Student: The target is a HAD hydrolase family protein from a Chloroflexota bacterium.

Target sequence: MPALGWIRQVRAGGDAHGGNLAFVRPLNIFFDVDGCLVSWNLHLRPYAREVLERLQERGHHVYMWSGYGARREVADKHDLWPLLAGIMGKPIFQYRQRLHLFTDIVPDFIIDDHREIVEALGGAVIKPPQEPLARDREMVRVYRRILEYEREHRRRWA

Starting minibinder: MDIEKIHKVLKSVMREVLKENGVEDTDNLTLDLGKVEVLEEPKAAIIEDAIIKVPSQPDIAYRVLFLVFEEDDGYDIIFRIEEISADEL

This is the structural model for those sequences.
Amino acid sequence: MPALGWIRQVRAGGDAHGGNLAFVRPLNIFFDVDGCLVSWNLHLRPYAREVLERLQERGHHVYMWSGYGARREVADKHDLWPLLAGIMGKPIFQYRQRLHLFTDIVPDFIIDDHREIVEALGGAVIKPPQEPLARDREMVRVYRRILEYEREHRRRWA
Amino acid sequence: MDIEKIHKVLKSVMREVLKENGVEDTDNLTLDLGKVEVLEEPKAAIIEDAIIKVPSQPDIAYRVLFLVFEEDDGYDIIFRIEEISADEL
Repeated sequence: MPALGWIRQVRAGGDAHGGNLAFVRPLNIFFDVDGCLVSWNLHLRPYAREVLERLQERGHHVYMWSGYGARREVADKHDLWPLLAGIMGKPIFQYRQRLHLFTDIVPDFIIDDHREIVEALGGAVIKPPQEPLARDREMVRVYRRILEYEREHRRRWA
Repeated sequence: MDIEKIHKVLKSVMREVLKENGVEDTDNLTLDLGKVEVLEEPKAAIIEDAIIKVPSQPDIAYRVLFLVFEEDDGYDIIFRIEEISADEL
């Protein structure tokens, strides 16, 4: 019987490039939890799993963080642990000044529904989930923004 | 987004994926994309219910989600595949 998976990610044309590919350095990507990865009913946002899996395949380190303490129960509920490099708390004010109180990891790109932390640390603002969730496309939009970020910061290997 | 080009690329990708998973006769597969949703900012294509049939397996089909993103030298493709009964079509 064919092995039928829930998710298989490919990069069409990646293996077909002549010679060496441009290298993408690993990024530290931070996702907020409530109003970002999950709705208020703790449903995983559409395509969130697929995006997180693909970011890991691209060599990135993905983190969850929250101002409401540890949200390990979300990672447990949705089996996200294999996709995450870590989970931590986040500053809720003076973001850049207080960042070191929560982590030694330097974020390259954060995703959060609160504009202020995104402006302070860099990344993309995500719209909070709205019903019906089946029509929500924000994870696809954010993934595209991460691809654009990669393109703008791609390091060439000489 | 060039839908005809995407169709050809996705068909080629899925031929290899099914072949790697032990499905025979994949050179003759058919791919019906169904509804293609194009997002303009940032541009991407979402195909939630593409249908693949392989002539050697008339009783089943594959329902496929595709998320398609253009890159400089090709496409980044995320997919999820599910086997279904042909009666579900």

Tutor: All structures and outcomes here are computed, not measured by experiment.

Student: Is p.Ile78Trp in the binder expected to increase its affinity for the target?

Tutor: No; a large decrease is expected. Ile78, on strand 6, rests against the target's Gln9, Glu50, Arg54 and Tyr143. With tryptophan, no reliable complex emerges, perhaps because the ring is too bulky for that space.

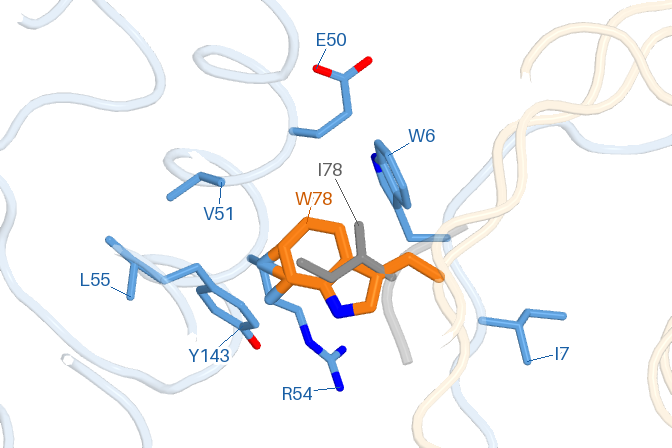
Binder p.Ile78Trp near target Glu50, Arg54 and Tyr143, with the old side chain gray, the new one orange and target residues blue. Each close-up shows one of several predicted models, with close polar atoms joined by dashes; the discussion ignores those that don't recur across predictions.

Student: How would p.Glu48Gly + p.Arg80Met change engagement with the target?

Tutor: It is predicted to weaken engagement sharply. The binder's loop residue Glu48 hydrogen-bonds to target Tyr47 and pairs with Arg137, while Arg80, on strand 6, touches target Ile7 and forms a salt bridge with Glu50. Both charges disappear and the binder finds no dependable placement, but either mutation could be responsible.

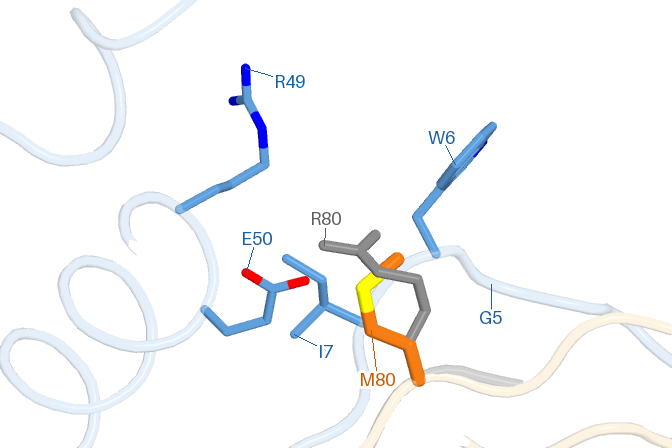
Binder p.Arg80Met, overlaid on the earlier pose, near target Ile7 and Glu50.

Student: Give me a call on p.Arg80Tyr: keep, cut, or indifferent?

Tutor: Cut; predicted binding worsens greatly, and the docking becomes uncertain. Tyrosine could cover target Ile7 but cannot form a salt bridge with Glu50, which suggests that arginine's charge and reach matter here.

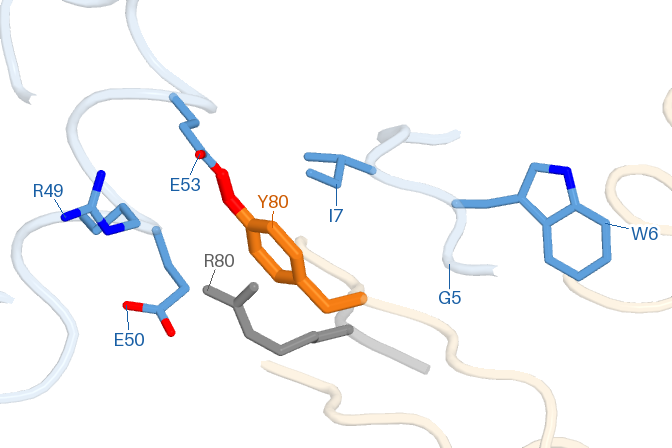
Binder p.Arg80Tyr near target Ile7, Glu50 and Glu53.

Student: If the running best acquires p.Glu70Ser, which direction would binding move?

Tutor: Probably nowhere; the prediction stays flat. Glu70, on strand 5, makes a backbone hydrogen bond to target Arg144, whereas serine holds no lasting contact. Strand 6 also loses backbone bonds to target Arg8, Val10 and Ala12, while binder Arg80 gains a salt bridge with Glu53, possibly compensating.

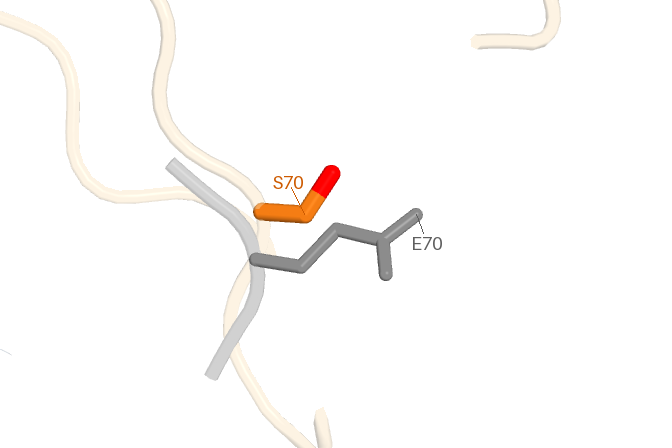
Binder p.Glu70Ser, with no target residue near enough to draw.

Student: Would p.Leu67Lys + p.Glu70Trp be a gain or a loss for binding?

Tutor: A large predicted loss, with no convincing bound arrangement. Leu67, on strand 5, sits against target Tyr47 and Val140, and burying a charge there would probably be costly. The tryptophan replacing Glu70, which bonds to target Arg144, may also contribute; this round cannot separate them.

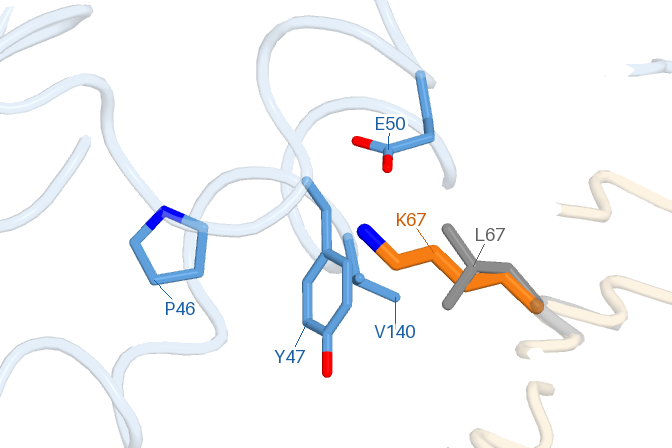
Binder p.Leu67Lys, overlaid on the earlier pose, near target Tyr47 and Val140.

Student: Is p.Asp76Glu expected to increase affinity?

Tutor: No; essentially no change is expected. Either acid at this strand 6 position pairs with target Arg54 and Arg58 and hydrogen-bonds to Tyr143, so both lengths seem to fit. Glutamate also reaches target Leu147, but binder Phe69 loses that contact.

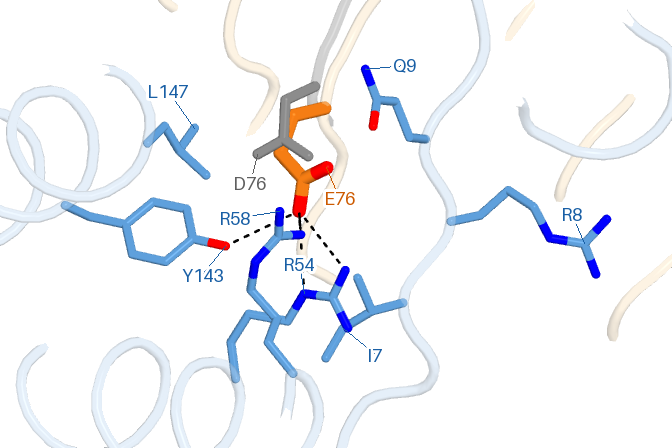
Binder p.Asp76Glu near target Arg54, Arg58, Tyr143 and Leu147.

Student: How would p.Glu71Trp + p.Gly74Trp change engagement?

Tutor: Modelled engagement is about unchanged. On strand 5, position 71 trades salt bridges with target Arg11 and Arg58 for packing against Arg144, Leu147, Glu148 and Arg151. On strand 6, Gly74 only grazes target Ala12, while tryptophan lies against Arg11 and Arg151. The added surface may merely offset what is lost.

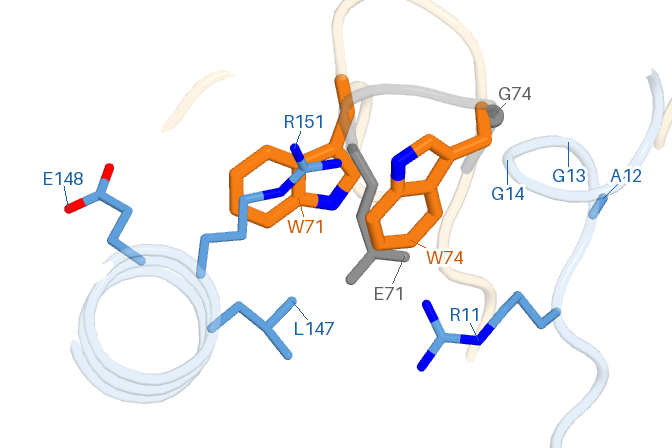
Binder p.Glu71Trp + p.Gly74Trp near target Arg11, Leu147, Glu148 and Arg151.

Student: Keep, cut, or indifferent on p.Glu70Gln?

Tutor: Indifferent; computed binding is flat. The backbone bond to target Arg144 survives. The binder shifts, its Asp73 engaging target Arg11 and Ala12 as strand 6 loses backbone bonds to Val10 and Ala12. As with serine, the charge at position 70 appears dispensable.

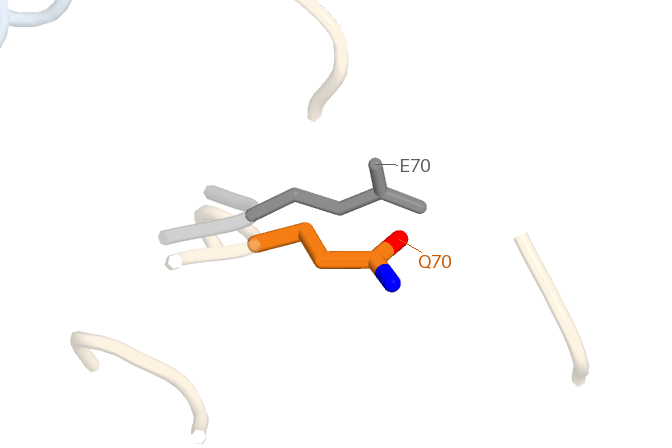
Binder p.Glu70Gln, with no target residue within drawing range.

Student: Suppose the running best acquires p.Tyr75Phe. Which way would binding move?

Tutor: Probably nowhere, by the prediction. This strand 6 residue bonds to target Ala12 backbone to backbone, which phenylalanine also does, so the hydroxyl seems unnecessary. Binder Asp73 gains a salt bridge with target Arg11, to no evident benefit.

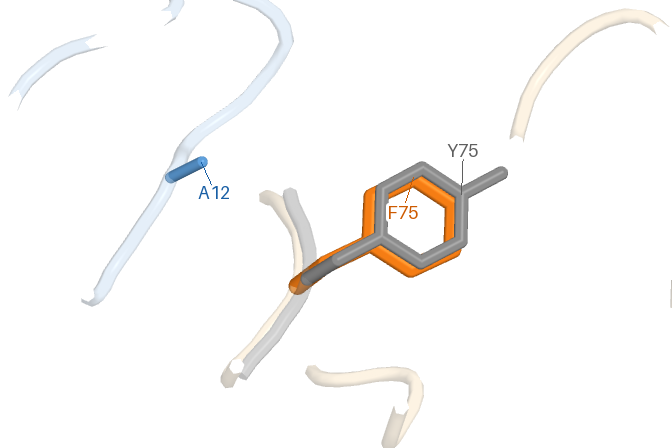
Binder p.Tyr75Phe beside target Ala12.

Student: Would p.Asp72Glu + p.Ile81Val be a gain or a loss?

Tutor: Neither one is predicted. In a binder loop, Asp72 just brushes target Arg151; glutamate leans on it and pairs with Arg155. Position 81, on strand 6, stays marginal, skimming target Pro2 instead of Gly5 and Trp6. Lost backbone bonds to target Arg8 and Val10 may cancel any benefit.

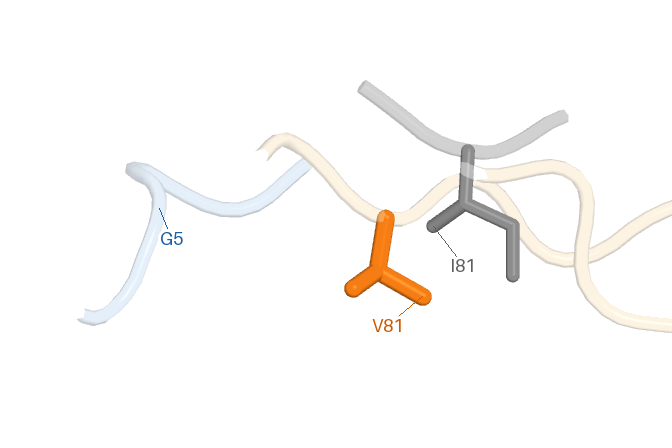
Binder p.Ile81Val beside target Gly5.

Student: Is p.Glu71Arg expected to increase affinity?

Tutor: No; a steep decrease is expected, with no trustworthy pose. Glu71 lies near target Glu150 but pairs with Arg11 and Arg58. Since tryptophan was tolerated here alongside Trp74, repulsion from those arginines is a likelier explanation than lost salt bridges alone.

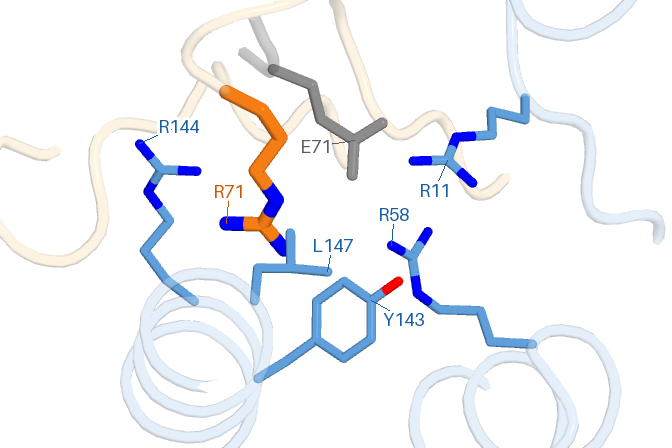
Binder p.Glu71Arg, overlaid on the earlier pose, near target Arg11, Arg58 and Arg144.

Student: How would p.Glu20Asn change engagement?

Tutor: It leaves predicted engagement about the same. Glu20, on helix 1, forms a salt bridge with target Arg8, while asparagine has no stable partner. That bridge seems expendable. The running best is still the starting design.

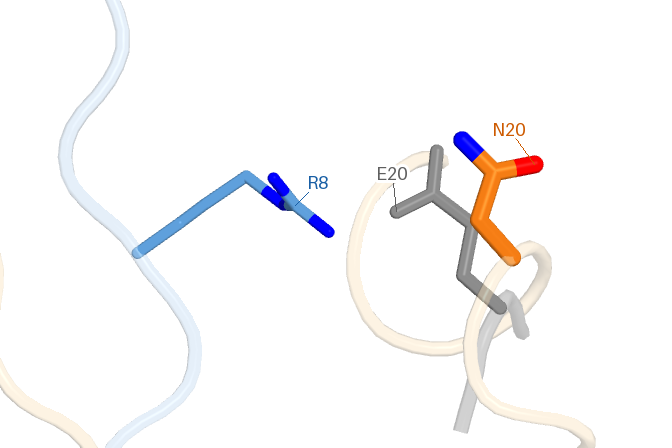
Binder p.Glu20Asn beside target Arg8.

Student: What is your call on p.Phe79Glu: keep, cut, or indifferent?

Tutor: Keep; predicted binding improves, making this the running best. Phe79, on strand 6, lies against target Arg8 and Val10 and shares a backbone bond with Arg8. Glutamate instead pairs with Arg11, plausibly suiting this positively charged loop. The binder also repositions: its Arg80 gains target Glu53, while its Glu48 and Glu71 lose bridges to Arg137 and Arg58. The new pairing may therefore be only part of the reason.

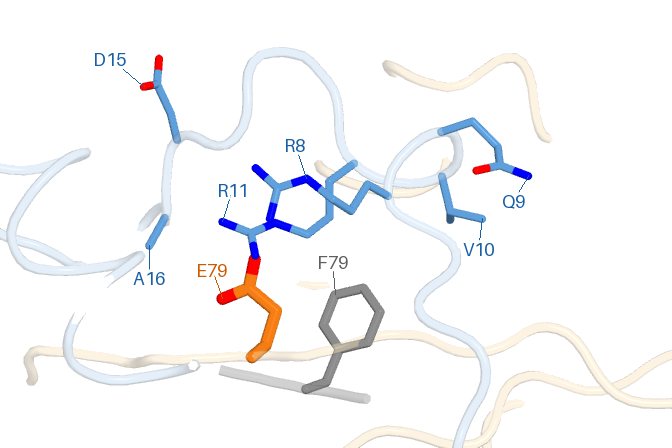
Binder p.Phe79Glu near target Arg8, Val10 and Arg11.

Student: If the running best now acquires p.Lys5Glu, where would binding go?

Tutor: Probably nowhere; it is computed to stay flat, so Lys5 remains. The pose moves, but neither residue at this helix 1 position maintains contact with the target.

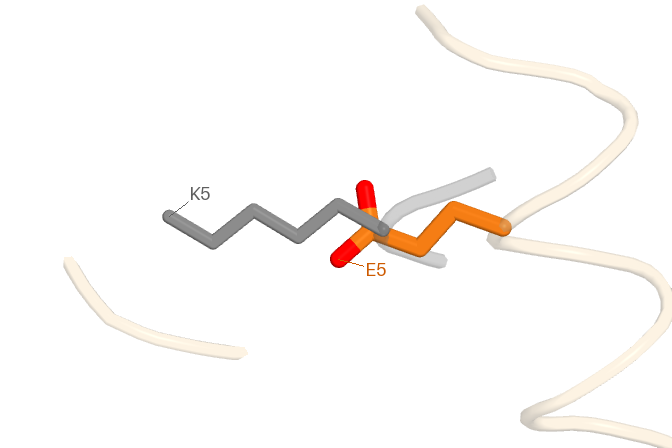
Binder p.Lys5Glu, with no target residue close enough to show.

Student: Would p.Lys35Asn + p.Glu83Val be a gain or a loss?

Tutor: A predicted gain, and both mutations join the running best. Loop position 35 has no persistent target contact before or after. Glu83, on strand 6, has none by now either, but valine nestles against target Ala3, Leu4 and Ile7 and makes a backbone bond with Gly5. The pose shifts, bringing binder Tyr62 onto target Ile7 and Leu39 onto Val140. A nonpolar, strand-favoring valine plausibly suits this greasy patch, though its contribution is not isolated.

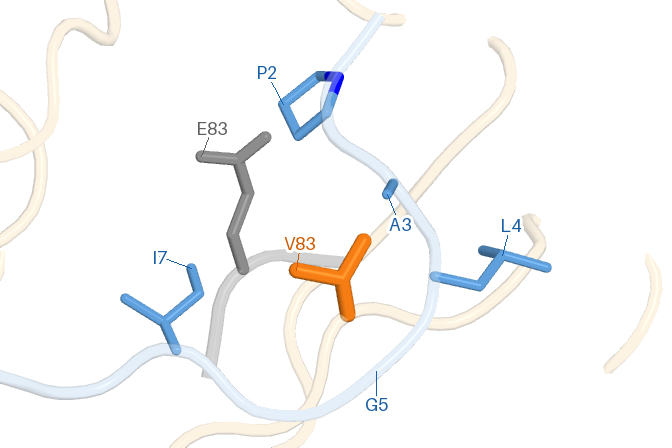
Binder p.Glu83Val near target Ala3, Leu4, Gly5 and Ile7.

Student: Is p.Pro42Asp expected to increase affinity?

Tutor: Yes, an increase is expected, and it is carried forward. Pro42, in a loop, touches target Val140, Arg141 and Arg144. Aspartate retains the arginine contacts, and both it and binder Lys43 gain backbone hydrogen bonds to Arg144. Removing proline may let the loop adjust, and negative charge should suit these surroundings, although no salt bridge appears.

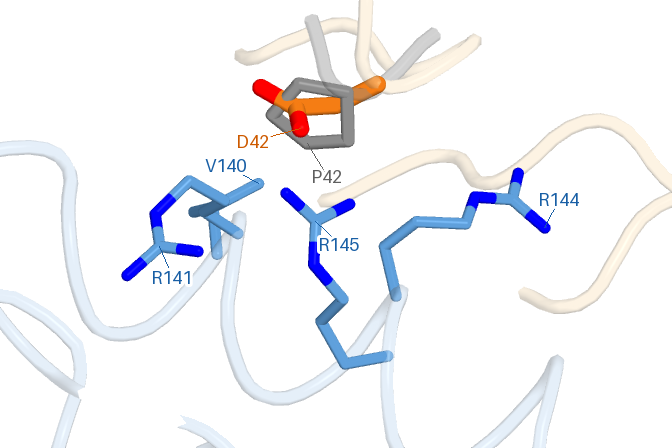
Binder p.Pro42Asp near target Val140, Arg141 and Arg144.

Student: Which design is best overall?

Tutor: The one carrying p.Lys35Asn + p.Pro42Asp + p.Phe79Glu + p.Glu83Val. It is predicted to bind far better than the start, with a confidently modelled interface.

Final sequence: MDIEKIHKVLKSVMREVLKENGVEDTDNLTLDLGNVEVLEEDKAAIIEDAIIKVPSQPDIAYRVLFLVFEEDDGYDIIERIEVISADEL

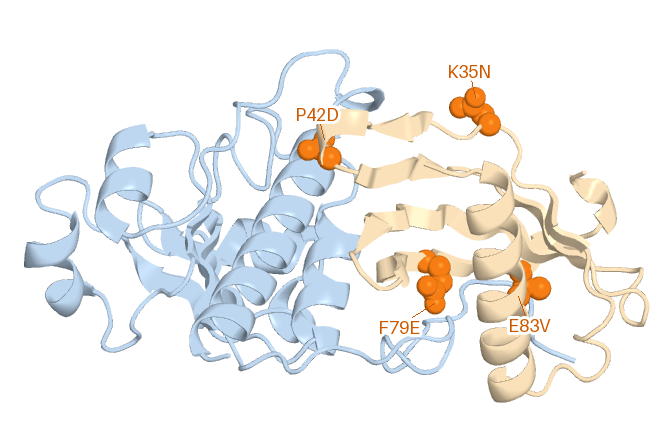
The final complex, with the target pale blue, the binder pale orange and side chains that differ from the start as orange spheres.

Student: What does this target want from a binder?

Tutor: The predictions favor a nonpolar center: binder Leu39, Ile46, Leu65, Leu67 and Phe69 covering the target surface around Tyr47, Val140 and Tyr143, with Ile78 fitted among Glu50, Arg54 and Tyr143. Around it, they favor acids facing the target's arginines: Asp42 by Arg141 and Arg144, aspartate or glutamate at 76 for Arg54 and Arg58, and Glu79 for Arg11. Binder Arg80 supplies the opposite charge for target Glu50. Strand 6 pairs with the target's N-terminal loop through binder Ile81 and Val83, where a nonpolar side chain appears useful.

The predictions argue against tryptophan at binder position 78, arginine at 71 and replacing Arg80. Charging Leu67 or removing Glu48 is also suspect, though each was tried only with another mutation. Extra peripheral contacts often bring no predicted gain when others are lost in exchange.